Q: The target is bacterial holo-[acyl-carrier-protein] synthase: MIKGIGVDIVSLNRIKNNLYPLSEKILSNREKEIFNNLESERRKIEFLGGRYAFKEALFKASKNPLGFEKITLDIDEDGSPLYEDKNVLVSISHEHDYVVAFVVILEE

The starting minibinder is: SAEEESRRNKAQVAAAMEQIIEIGDRYGLDDLAEQMKEKLEDFLADPPELPKASAMRLLAALQNFARYIVSLLQ

The two are predicted to dock like this:
Amino acid sequence: MIKGIGVDIVSLNRIKNNLYPLSEKILSNREKEIFNNLESERRKIEFLGGRYAFKEALFKASKNPLGFEKITLDIDEDGSPLYEDKNVLVSISHEHDYVVAFVVILEE
Amino acid sequence: SAEEESRRNKAQVAAAMEQIIEIGDRYGLDDLAEQMKEKLEDFLADPPELPKASAMRLLAALQNFARYIVSLLQ
Repeated sequence: MIKGIGVDIVSLNRIKNNLYPLSEKILSNREKEIFNNLESERRKIEFLGGRYAFKEALFKASKNPLGFEKITLDIDEDGSPLYEDKNVLVSISHEHDYVVAFVVILEE
Repeated sequence: SAEEESRRNKAQVAAAMEQIIEIGDRYGLDDLAEQMKEKLEDFLADPPELPKASAMRLLAALQNFARYIVSLLQ
């Protein structure tokens, strides 16, 4: 049964225009490690946009006011998003101009 | 023209967003419906530029999500 649902759509142009200040504000320490090691500014924009959209969607689904910098969406061996709570289903789609994130929280 | 194509592309994506709103209303997921209405307004207010390849990927993501939500409710 669905406990909560969240959705967010983020313009990557808005991410690009405020890339580094936004990264400092919303990324966790682990996410900053990934971000800083990305090979291009384009990949940094896509990563930050995805994490921002995910965290907005997660907040909407959970109503938990946990600060975004305290939330980590890691990467598994295949490069797919990895979240600590298995009841939280995450889908992130990166487009050239937009990122879409969906979060579904299932009842245990 | 490029602008006309972008408007058509945005209309297709908007239609998929409206379908998710309808799913939210139909299945009593009022939070989903309201969230998507808000993002639809934001999306339509953005500049009209949306290349076909980007629109197709957005559309696919929205359609996949719609199918997934319906599958969870059945």

A: The structures and binding effects are all computed predictions, presumably reasonable but not measured.

Q: What does L62→Y in the binder's third helix do?

A: It gives a poorer predicted binder, so the start remains the reference. Leucine only grazes target F102, while tyrosine rests against both V100 and F102. However, binder M17, Q35 and K39 lose contacts with target G6 or I9, suggesting that the larger ring unsettles the fit elsewhere.

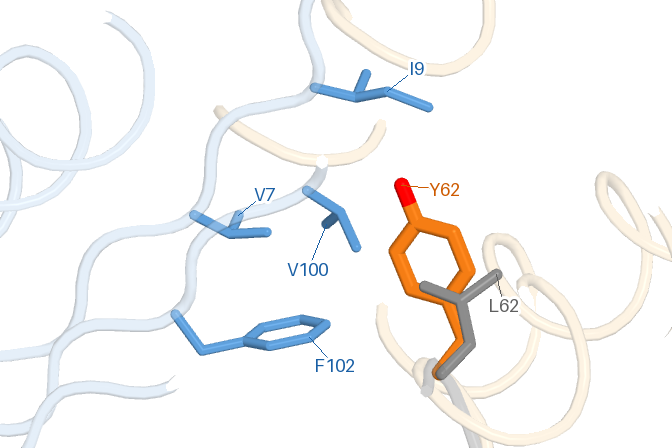
L62→Y beside target V7, I9, V100 and F102, with the old side chain gray, the new one orange and target residues blue. Each close-up shows one of several predicted models, with close polar atoms joined by dashes; the text follows the consensus of the predictions, so the two can differ.

Q: And R57→E with L72→V, in the same helix?

A: This candidate is predicted to bind far more weakly. In the reference, R57 forms a salt bridge with target E95, and L72 lies against target I2. The candidate has no reliable placement. Charge repulsion and a shorter hydrophobic reach are plausible causes, but their effects cannot be separated.

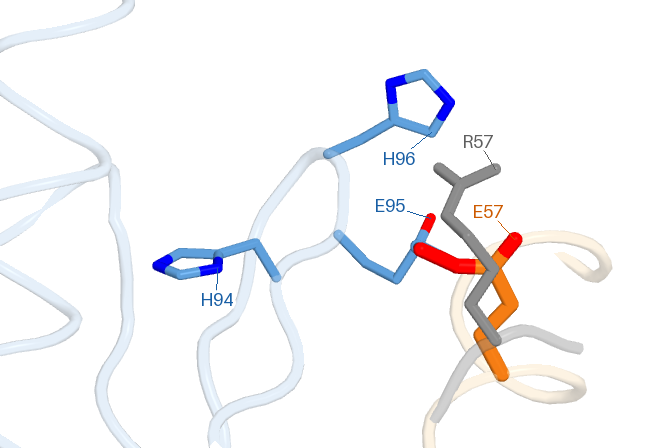
R57→E with target H94, E95 and H96.

Q: What about F43→N in the second helix?

A: A much weaker binder is expected. F43 leans on target Y98, and with asparagine the binding arrangement becomes uncertain. A small polar amide probably cannot replace that contact between aromatic rings.

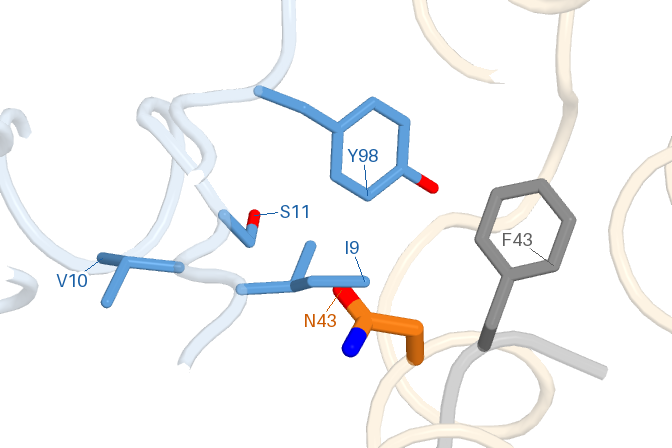
F43→N near target I9, V10, S11 and Y98.

Q: How does F65→Y in the third helix fare?

A: It is a far poorer predicted binder. F65 sits against target F102, whereas the tyrosine version cannot be placed with confidence. The added hydroxyl may be costly in such hydrophobic surroundings.

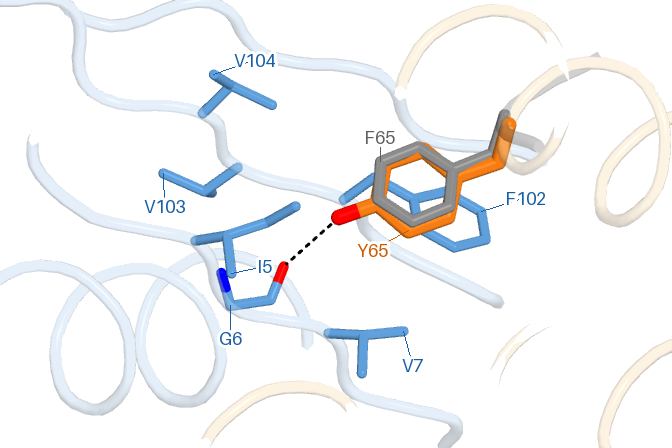
F65→Y among target I5, V7, F102 and V104.

Q: What happens with D46→H, in the loop between those helices?

A: Binding is predicted to be weaker. D46 makes a salt bridge with target R14 and a hydrogen bond to target Y98. Histidine lacks the negative charge, a likely explanation, though its own contacts are unresolved.

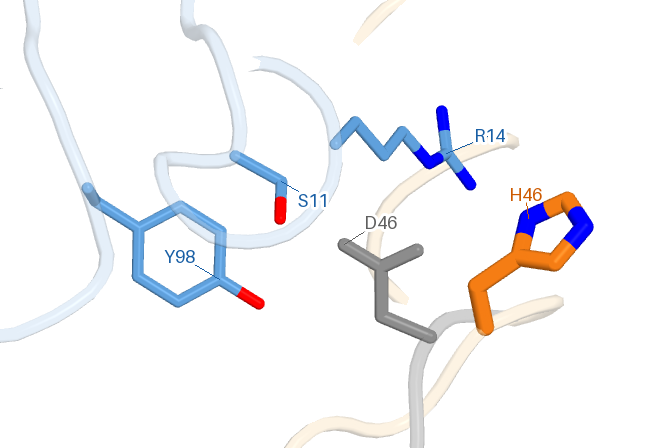
D46→H beside target S11, R14 and Y98.

Q: And L58→A in the third helix?

A: The candidate is expected to be a much weaker binder. L58 nestles against target E95 and Y98. Alanine presumably leaves that space unfilled, and no dependable complex emerges.

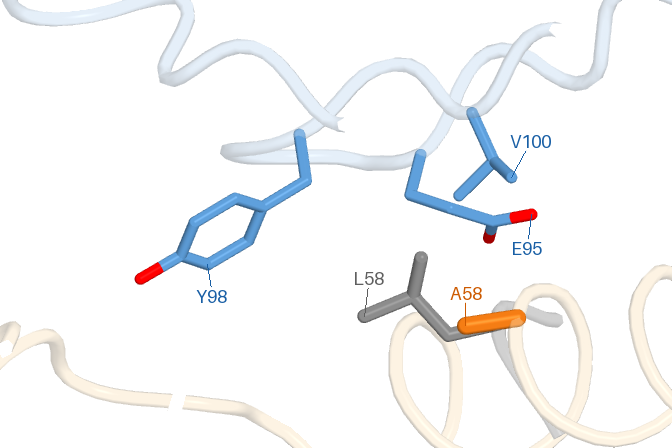
L58→A with target E95, Y98 and V100.

Q: What does Q35→E do in the second helix?

A: It is predicted to bind far more weakly. Q35 hydrogen-bonds to the backbone of target I5 and V7 and lies against G6, V7 and K60. Glutamate has a similar shape but cannot donate a hydrogen bond as the amide does, which may be why it yields no convincing fit.

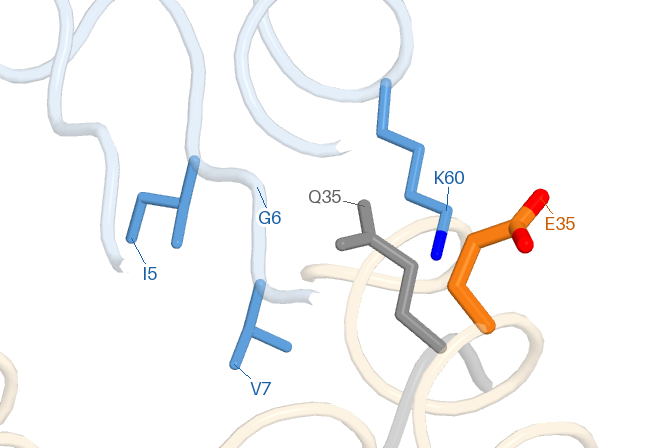
Q35→E near target I5, G6, V7 and K60.

Q: How about P48→I in the binder's loop?

A: This is a far better predicted binder, and it becomes the reference. Proline has no lasting target contact, while isoleucine brushes target S11, N13, D97 and Y98. Binder S54 gains packing and a hydrogen bond with target E95, as binder R57 loses its salt bridge there. Isoleucine's light contacts hardly explain so large a gain, so removing proline may let the loop settle better.

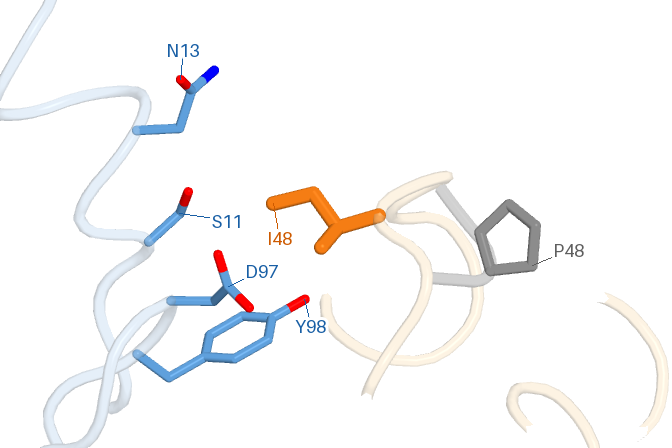
P48→I near target S11, N13, D97 and Y98, with the old binder laid onto the new pose.

Q: What comes of Q35→L on this reference?

A: A far weaker binder is expected. Leucine's side chain cannot make glutamine's hydrogen bonds to the backbone of target I5 and V7, and the binder's position becomes uncertain. Together with the glutamate result, this suggests that the amide itself matters.

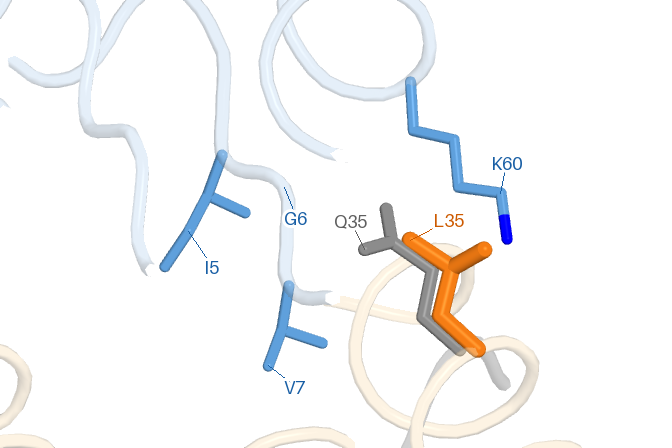
Q35→L with target I5, G6, V7 and K60.

Q: And L62→Y, with I48 present?

A: Now it is predicted to bind more tightly, and it is carried forward. Leucine contacts target F102, and tyrosine covers V100 as well, while binder F65 gains contacts with target V7 and V104. The earlier losses do not recur, so the altered loop may seat the binder in a way that accommodates the ring.

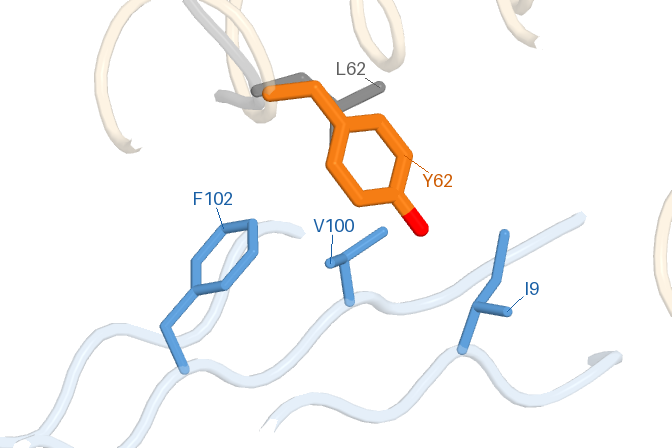
L62→Y beside target I9, V100 and F102.

Q: What does F65→Y do in this background?

A: It again makes a much poorer predicted binder. Phenylalanine sits among target I5, V7, F102 and V104. Tyrosine keeps F102 but shifts toward V100, hydrogen-bonding to target S91 and S93. Binder I69 picks up target I5 and F102, while binder Y62 loses F102. The new hydrogen bonds apparently do not repay leaving the hydrophobic patch.

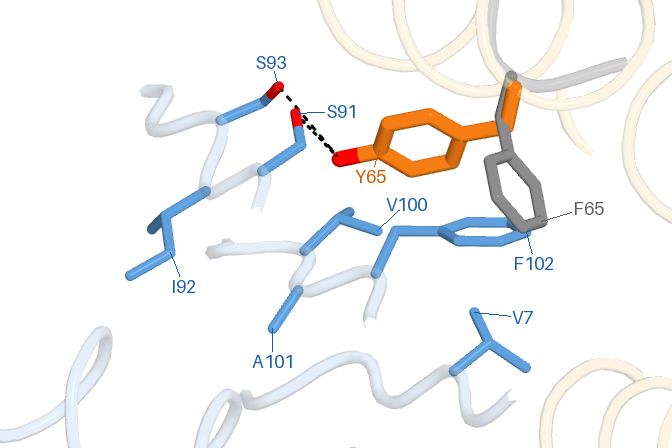
F65→Y among target V7, S91, S93, V100 and F102.

Q: What about Y62→F?

A: Predicted binding is about the same, and the reference keeps tyrosine. Both rings lie on target V100 and F102, suggesting that the hydroxyl adds little.

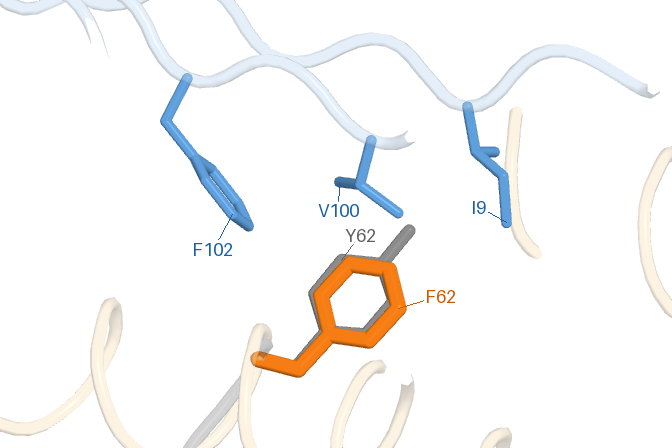
Y62→F with target I9, V100 and F102.

Q: How do L40→K in the second helix and P51→S in the loop fare together?

A: The pair is expected to give a stronger binder, and both enter the reference. Neither residue at position 40 steadily contacts the target, and serine gives up proline's faint touch on target D97. The contacts do not explain the gain, and neither mutation can be credited alone.

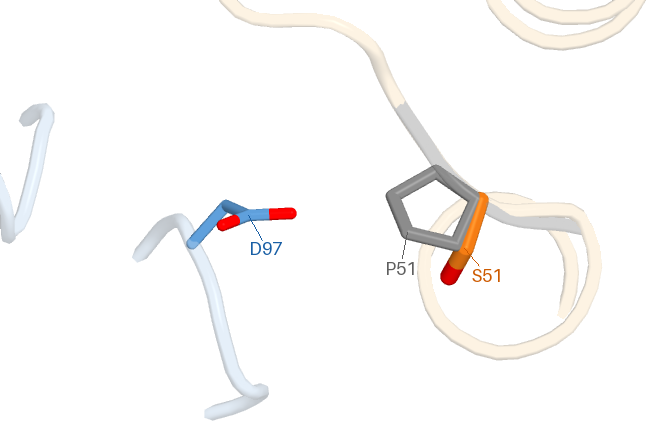
P51→S near target D97.

Q: And F65→I?

A: This candidate is predicted to bind more weakly. Isoleucine retains target V7 and F102 but misses I5 and V104. Binder Y68 and I69 gain contact with target F102, and I69 with I5, but binder L32 and Q35 lose their packing against target V7, and Y62 against F102. The smaller, branched side chain seems to fill the patch less well.

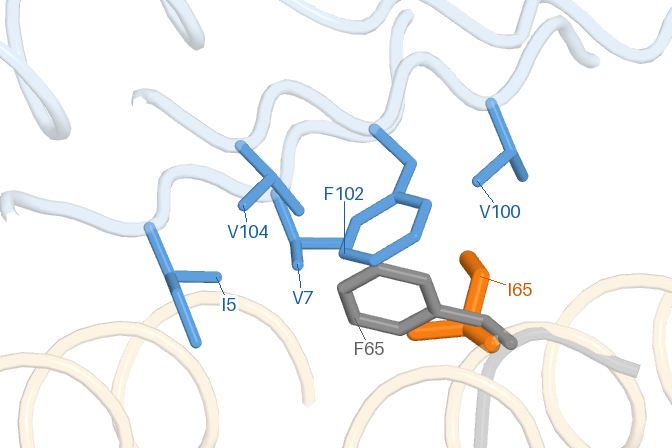
F65→I among target I5, V7, V100, F102 and V104.

Q: What of M36→L with K39→R in the second helix?

A: Expected binding is essentially unchanged, so neither is kept. Leucine meets target V7 as methionine does. Arginine preserves the salt bridge to target D8 and the contact with I9, and remains near the like-charged K60. Elsewhere, packing is gained at target E95, Y98 and F102 and lost at V7, perhaps an even trade.

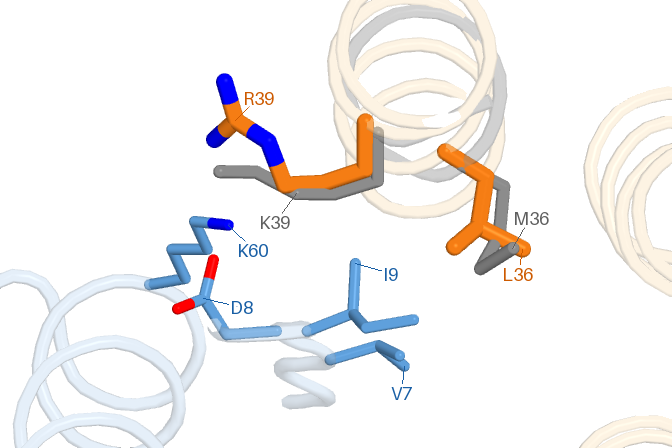
M36→L and K39→R beside target V7, D8, I9 and K60.

Q: What does I69→M do in the third helix?

A: It is a comparable predicted binder, and the reference stands. Isoleucine only skims target I5 and V104. Methionine settles against I5, but binder F65 loses that contact, so one may simply replace the other.

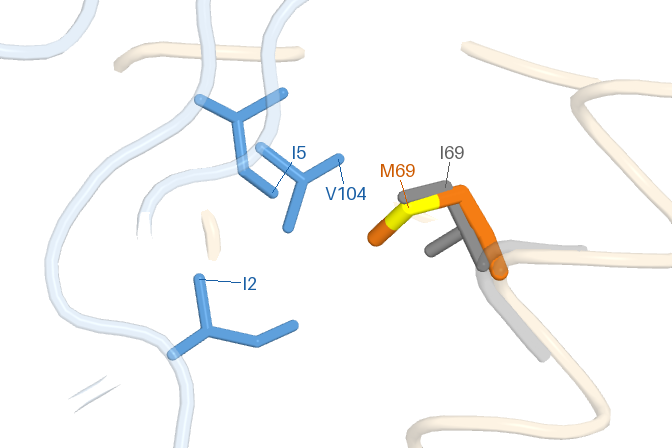
I69→M with target I2, I5 and V104.

Q: Which design comes out best overall?

A: The one carrying L40→K, P48→I, P51→S and L62→Y. It is predicted to bind far more tightly than the start, with a confidently modelled interface: SAEEESRRNKAQVAAAMEQIIEIGDRYGLDDLAEQMKEKKEDFLADPIELSKASAMRLLAAYQNFARYIVSLLQ

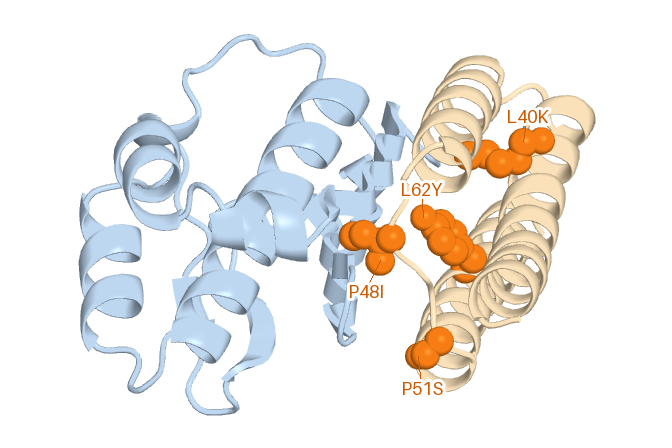
The final complex, with the target pale blue, the binder pale orange and side chains that differ from the start as orange spheres.

Q: What does this target want from a binder?

A: The predictions favor hydrophobic cover over the target's strands. Phenylalanine at binder position 65 spans target I5, V7, F102 and V104, with binder L32 and M36 alongside. Tyrosine or phenylalanine at 62 suits target V100 and F102, although tyrosine helps only once isoleucine replaces proline at 48. Binder F43 and L58 supply bulky nonpolar contacts around target Y98.

Among polar contacts, they favor glutamine at binder position 35 for the backbone of target I5 and V7, and aspartate at 46 near target Y98. Lysine or arginine at 39 pairs with target D8, and binder S54 and R57 meet target E95. Binder K40 and S51 help when introduced together, for unclear reasons.

The predictions argue against a hydroxyl or a smaller side chain at binder position 65, replacing the amide at 35 or the acid at 46, shrinking 43 or 58, and combining glutamate at 57 with valine at 72.